# A minibinder for Campylobacter FliJ

The target was the flagellar protein FliJ from Campylobacter.

Target sequence: MPSKFTPIVRVKKQALDKIEIKLIRAKNDLSKYNFELSIAKDEINRHQMPKSGDVSELRQSLEILKIMNASLKELKEKIELAQREVAHFTYQYKNANLEYEKVKYLEEEEIKLDLKKKKRAEELMLDEFATIKFAQGLNRDI

Starting binder: KKDIELTPEEFEKIIKDAAEAAAEILKNNKEEDDDDDDDDDDADEAEYLAQIIKQLIEPLEAAIDKLEKKQKKQ

The predicted pose of the binder on its target:
Amino acid sequence: MPSKFTPIVRVKKQALDKIEIKLIRAKNDLSKYNFELSIAKDEINRHQMPKSGDVSELRQSLEILKIMNASLKELKEKIELAQREVAHFTYQYKNANLEYEKVKYLEEEEIKLDLKKKKRAEELMLDEFATIKFAQGLNRDI
Amino acid sequence: KKDIELTPEEFEKIIKDAAEAAAEILKNNKEEDDDDDDDDDDADEAEYLAQIIKQLIEPLEAAIDKLEKKQKKQ
């Protein structure tokens, strides 16, 4: 049954869905960077300085460490940004969901009230019909 | 012409000295930061790992720079 709240429930649901998509994307970005961090940790654990060789090989290993350091600094910045985005959209999602739930509740309550009115009207019609039929039976005495 | 060859013992000493220097610096920093932060911030972990690597880079680069200068004189 339609309710006067149904159009606004639809609008609030659309707003909620838009925010939900943004929140999911932000969470996926954070998960991606955390996965990249775990890969970087594995790379660091596997990195071995050469055990022998010349100074050039030792310099090459140093440059690898510098690349790892730069990559970790970049990951820190990306993770911080993604964390802020998750917090931002989580807040927006919570507010939008609350607004949606409020209007959805009003819609449901109006639908319940309309069903009660219809059921009561049917009961009154059935009672009236039974009363008429009973009265018609009483007039048949002779 | 050719780079200075290092024996395995010389390599190990350079790397061990750099690792010990880094560990000492990180030990002092960890003591200042020992308040049991439960936030489990992955950005903080990335920064901590970057700091470990940076502390290893500095003494190692100094040692390599000395070797490279010695190589130029010859």

All structures and binding effects described here were computed, not measured.

## The binder's N-terminal loop and its two helices

When D3→N/F11→L was introduced in the first round, the predicted complex was about as tight as before. In the binder's N-terminal loop, N3 replaced a like-charge encounter with target D54 by a hydrogen bond. In helix 1, the smaller L11 kept target K51, S52 and L58 but lost P50 and G53. Gain and loss may have cancelled, and the starting design remained the template.

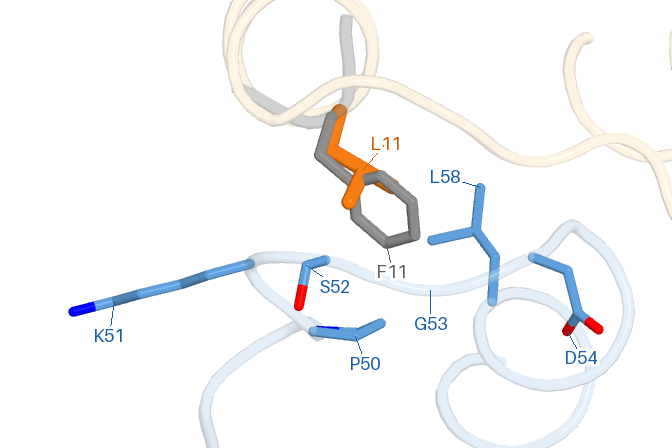
F11→L beside target P50–D54 and L58, with the old side chain gray, the new one orange and the target blue. The close-ups each come from a single predicted structure, whose polar contacts are dashed; the text counts only contacts that most of the models share.

D3→M/D41→S/D65→E made little predicted difference to binding. M3 removed the same charge clash and lay against target D54 and S56. In helix 2, however, S41 gave up a hydrogen bond to target Q83, and E65 lost the salt bridge to target R59. The template stayed.

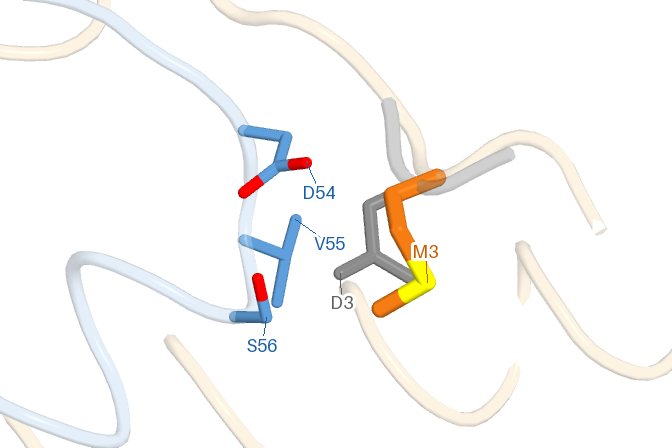
D3→M near target D54, V55 and S56.

Set against I4→E/E45→A, the template was predicted to be the better binder. The backbone hydrogen bonds from binder positions 4 and 6 to target V55 and G53 disappeared, suggesting that the loop had loosened. On helix 2, alanine could not replace E45's salt bridge to target K41 and only grazed L37.

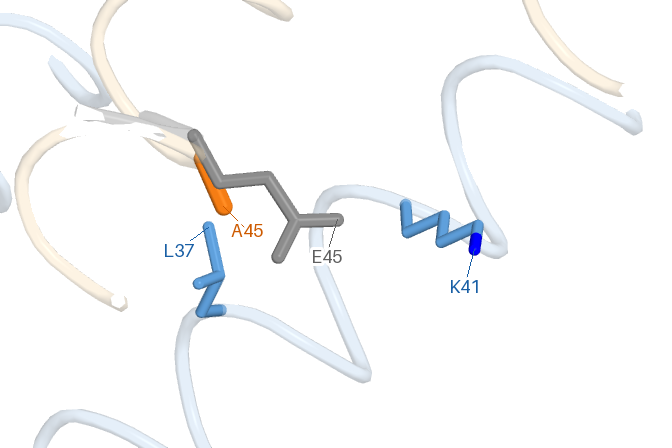
E45→A beside target L37 and K41.

L6→I/A50→I/I64→L improved predicted binding and became the template. On helix 2, A50 had reached only target L72, whereas isoleucine also met K73 and K76, whose long lysine stems can support a hydrophobic neighbour. I6 traded its backbone bond for packing against target D54 and V55, while L64 kept target L58 and R59 but left L62. Fuller packing plausibly helped, though no swap was tested alone.

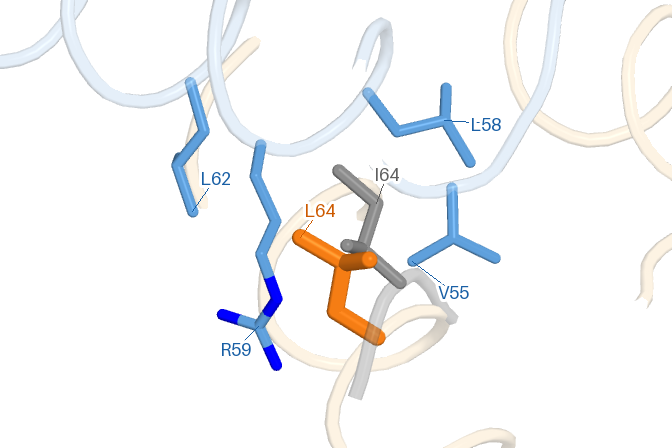
I64→L among target V55, L58, R59 and L62.

When F11→L/E47→D/I50→M was introduced, the predicted complex was far weaker, and the binder could not be placed reliably. In the template, F11 covered target P50–D54, E57 and L58, E47 formed a salt bridge with target K76, and I50 sat next to that lysine. Leucine at 11 had been tolerated earlier, so the shorter acid, the flexible methionine or the combination may have been responsible.

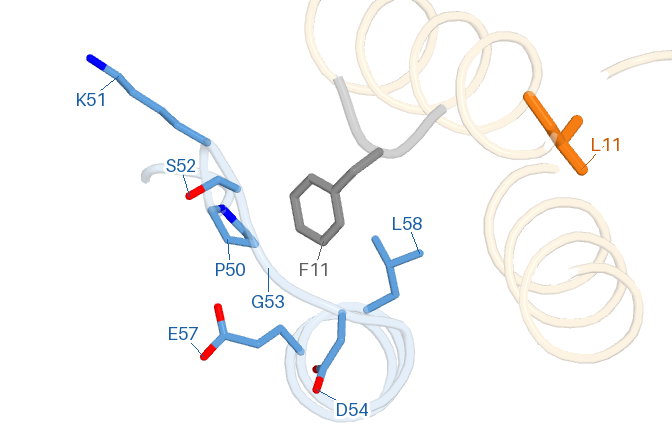
F11→L, laid onto the template's pose, with target P50–D54, E57 and L58.

## The acidic loop and the faces of the helices

D39→V/D40→E left predicted binding essentially unchanged and was not kept. In the acidic loop before helix 2, V39 lost contact with target L30 but retained the hydrogen bond to target Q83, which came from the backbone and needed no particular side chain. E40, like the aspartate before it, only brushed Q83.

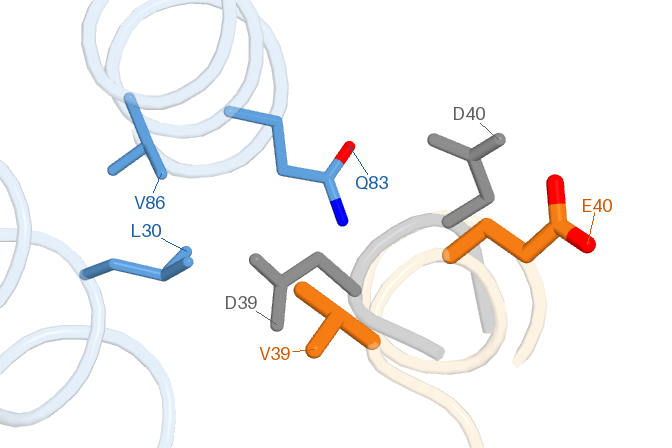
D39→V/D40→E near target L30, Q83 and V86.

Compared with D3→S/E61→A, the template was by far the better predicted binder. Position 3 had no stable contact before or after. On helix 2, A61 still touched target L62 but lost E61's packing and salt bridge with target K66. That loss seemed the likelier cause, although the N-terminal loop also slipped from target V55.

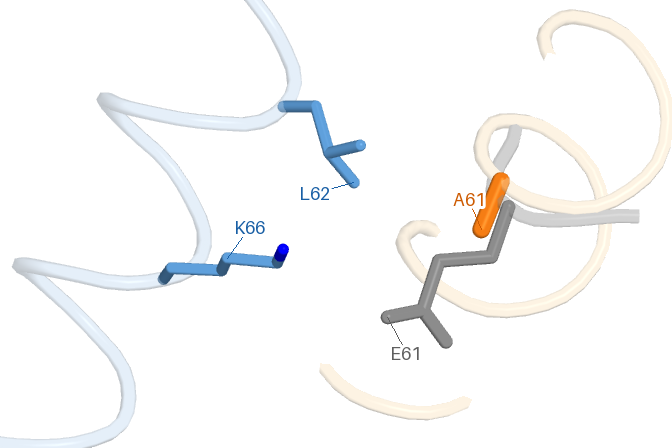
E61→A beside target L62 and K66.

I14→V/I15→T/I53→L weakened predicted binding. On helix 1, the shorter V14 no longer reached target L58, and the polar T15 kept target M49 but lost P50 and L58. On helix 2, L53 shifted from target L65 toward M68 and L72. Thinning the hydrophobic cover over L58 was a plausible cost.

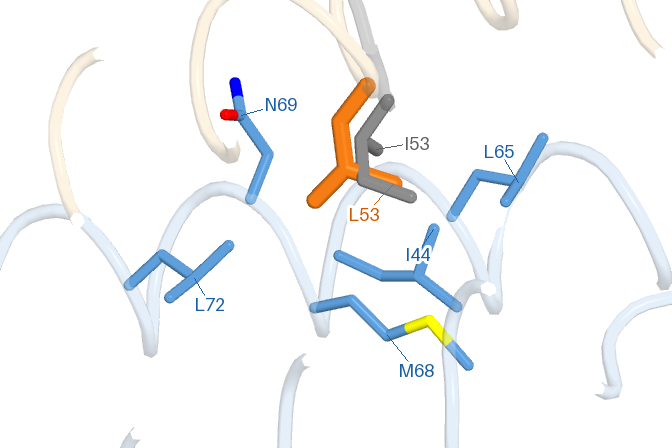
I53→L among target I44, L65, M68, N69 and L72.

When F11→P/A46→Y was introduced, the predicted complex was much weaker and the binder shifted. Proline, which lacks the ring's reach and can disturb a helix, merely skimmed target G53 where F11 had covered the whole loop. On helix 2, Y46 kept target L37 and K76, reached I79 and hydrogen-bonded to E80, but these additions evidently did not compensate.

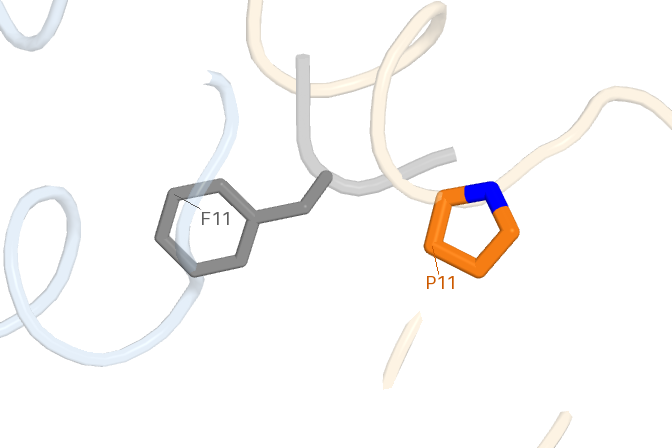
F11→P, with the old binder laid onto the new pose and no target residue close enough to draw.

I6→L/I53→S/L60→I was predicted to impair binding severely. I53 had nestled against target I44, L65 and N69; serine hydrogen-bonded to N69 but lost I44, probably leaving a largely hydrophobic site underfilled. L6 recovered its backbone bond to target G53, and I60, on helix 2, exchanged target M49 for L58.

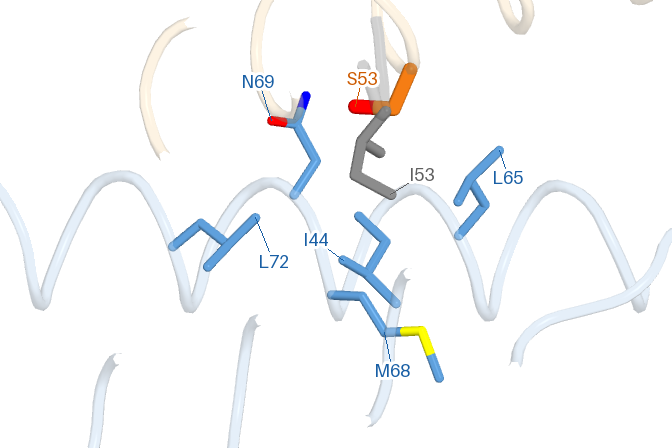
I53→S among target I44, L65, M68, N69 and L72.

Against D39→K/A43→R/I57→M, the template was expected to bind far better. K39 lost the contacts with target L30 and Q83, while R43, early in helix 2, leaned on target E80 without forming a salt bridge. M57 retained target L62, L65 and K66 but not N69. The added positive charge may also have suited the nearby lysine-rich target surface poorly.

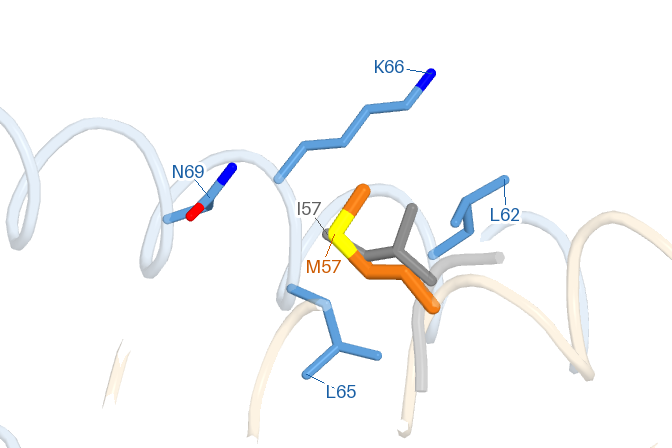
I57→M beside target L62, L65, K66 and N69.

## The loop at target V55 and the length of helix 2

I4→P/D42→N improved predicted binding and was carried forward as the template. P4 lay against target V55 as isoleucine had, and binder D3 gained a salt bridge to target R59, perhaps because proline stiffened the loop. Near the start of helix 2, the neutral N42 kept the hydrogen bond to target N34 and added contact with L37. Either swap could have supplied the gain.

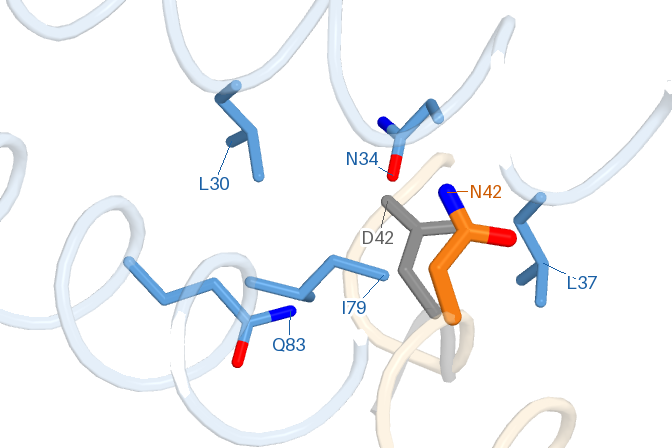
D42→N near target L30, N34, L37, I79 and Q83.

When I14→A/L67→M was introduced, the predicted complex was far weaker. A14 lost target L58, as valine had. Late in helix 2, M67 reached target G53, V55 and L58, where leucine had only grazed V55. Meanwhile, binder P4 left V55 and D3 lost its salt bridge, so methionine may have displaced the loop.

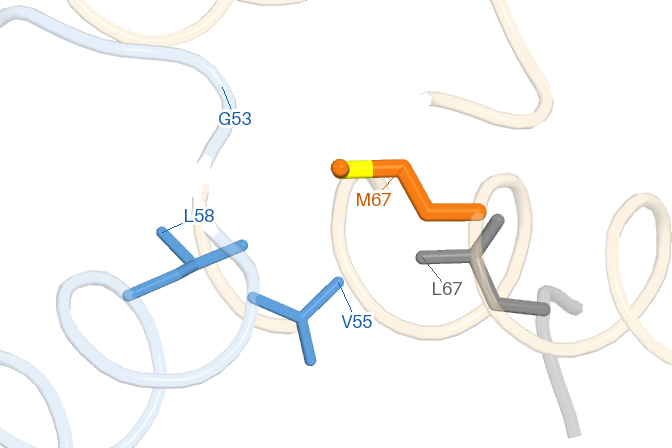
L67→M beside target G53, V55 and L58.

D3→S/D40→P/A43→I was predicted to weaken binding sharply. S3 lost target V55 and the R59 salt bridge, and binder P4 and I6 lost their contacts too. P40 gave up the backbone hydrogen bond to target Q83. I43 pressed against target K76, E80 and Q83, which alanine had only brushed, but this mostly polar patch probably offered isoleucine little reward.

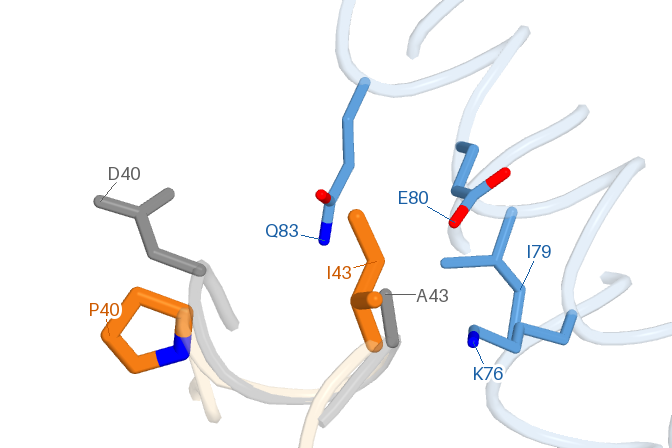
A43→I/D40→P near target K76, I79, E80 and Q83.

Beside E12→D/A43→Q/I57→L, the template was much the better predicted binder. D12, on helix 1, remained peripheral, and Q43 gained contact with target I79 and a hydrogen bond to Q83. L57 kept target L65 and K66 but lost L62 and N69, suggesting that isoleucine's branching fitted better. The N-terminal loop also lost contacts, for no obvious reason.

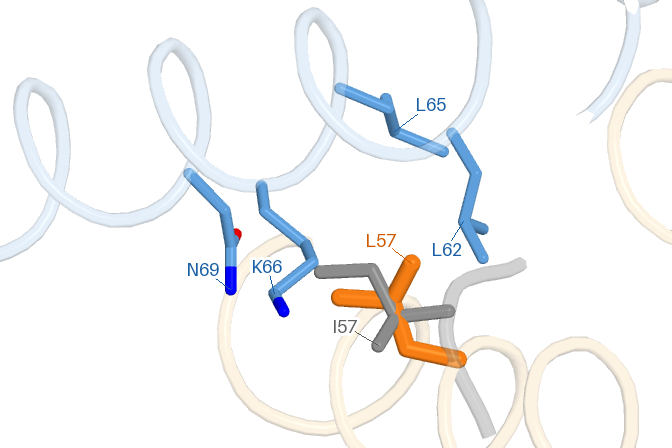
I57→L beside target L62, L65, K66 and N69.

D3→Y/L49→F/I50→A weakened predicted binding. Y3 lay against target V55 and S56 but could not form the R59 salt bridge. On helix 2, F49 met the same target residues as leucine: K41, I44 and L72. A50 again reached only target L72, giving up K73 and K76, consistent with a benefit from isoleucine there.

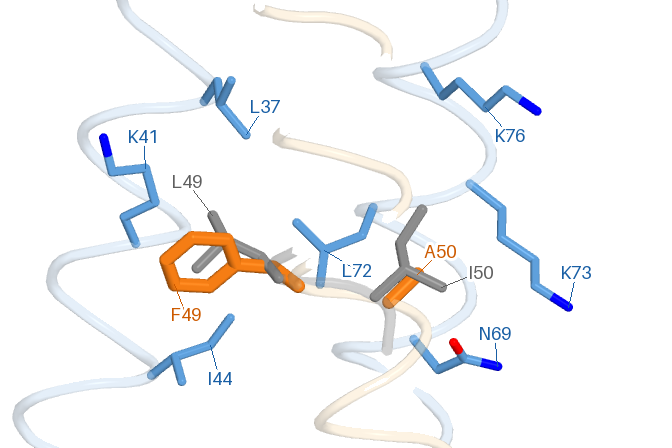
L49→F/I50→A among target L37, K41, I44, N69, L72, K73 and K76.

## The whole interface

The best design combined L6→I/A50→I/I64→L with I4→P/D42→N. It had a confidently modelled interface and was predicted to bind far better than the starting design.

Final binder: KKDPEITPEEFEKIIKDAAEAAAEILKNNKEEDDDDDDDDDNADEAEYLIQIIKQLIEPLEAALDKLEKKQKKQ

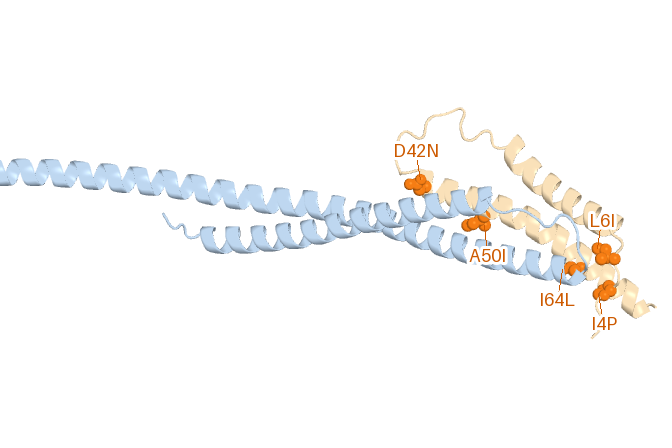
The final complex, with the target pale blue, the binder pale orange and side chains that differ from the start as orange spheres.

Because swaps always came in groups, preferences at single positions remain inferences. The predictions favored a hydrophobic stripe along binder helix 2, made of L49, I50, I53, I57, L60 and L64, facing target I44, L58, L62, L65 and L72. Isoleucine was preferred at 50, 53 and 57. On helix 1, F11, I14 and I15 covered target L58 and the neighbouring loop, while binder P4 and I6 rested on target V55.

Around this core, the favored design paired acids with the target's basic residues: binder E45 with K41, E47 with K76, E61 with K66, and D3 and E68 with R59. Binder N42 and the backbone of D40 supplied hydrogen bonds to target N34 and Q83.

The predictions argued against shrinking the hydrophobic side chains at binder positions 14, 15, 50 and 53, placing proline at 11, removing the acids at 45 and 61, or enlarging the alanines at 43 and 46. New contacts at the rim did not rescue designs that gave up core packing or salt bridges.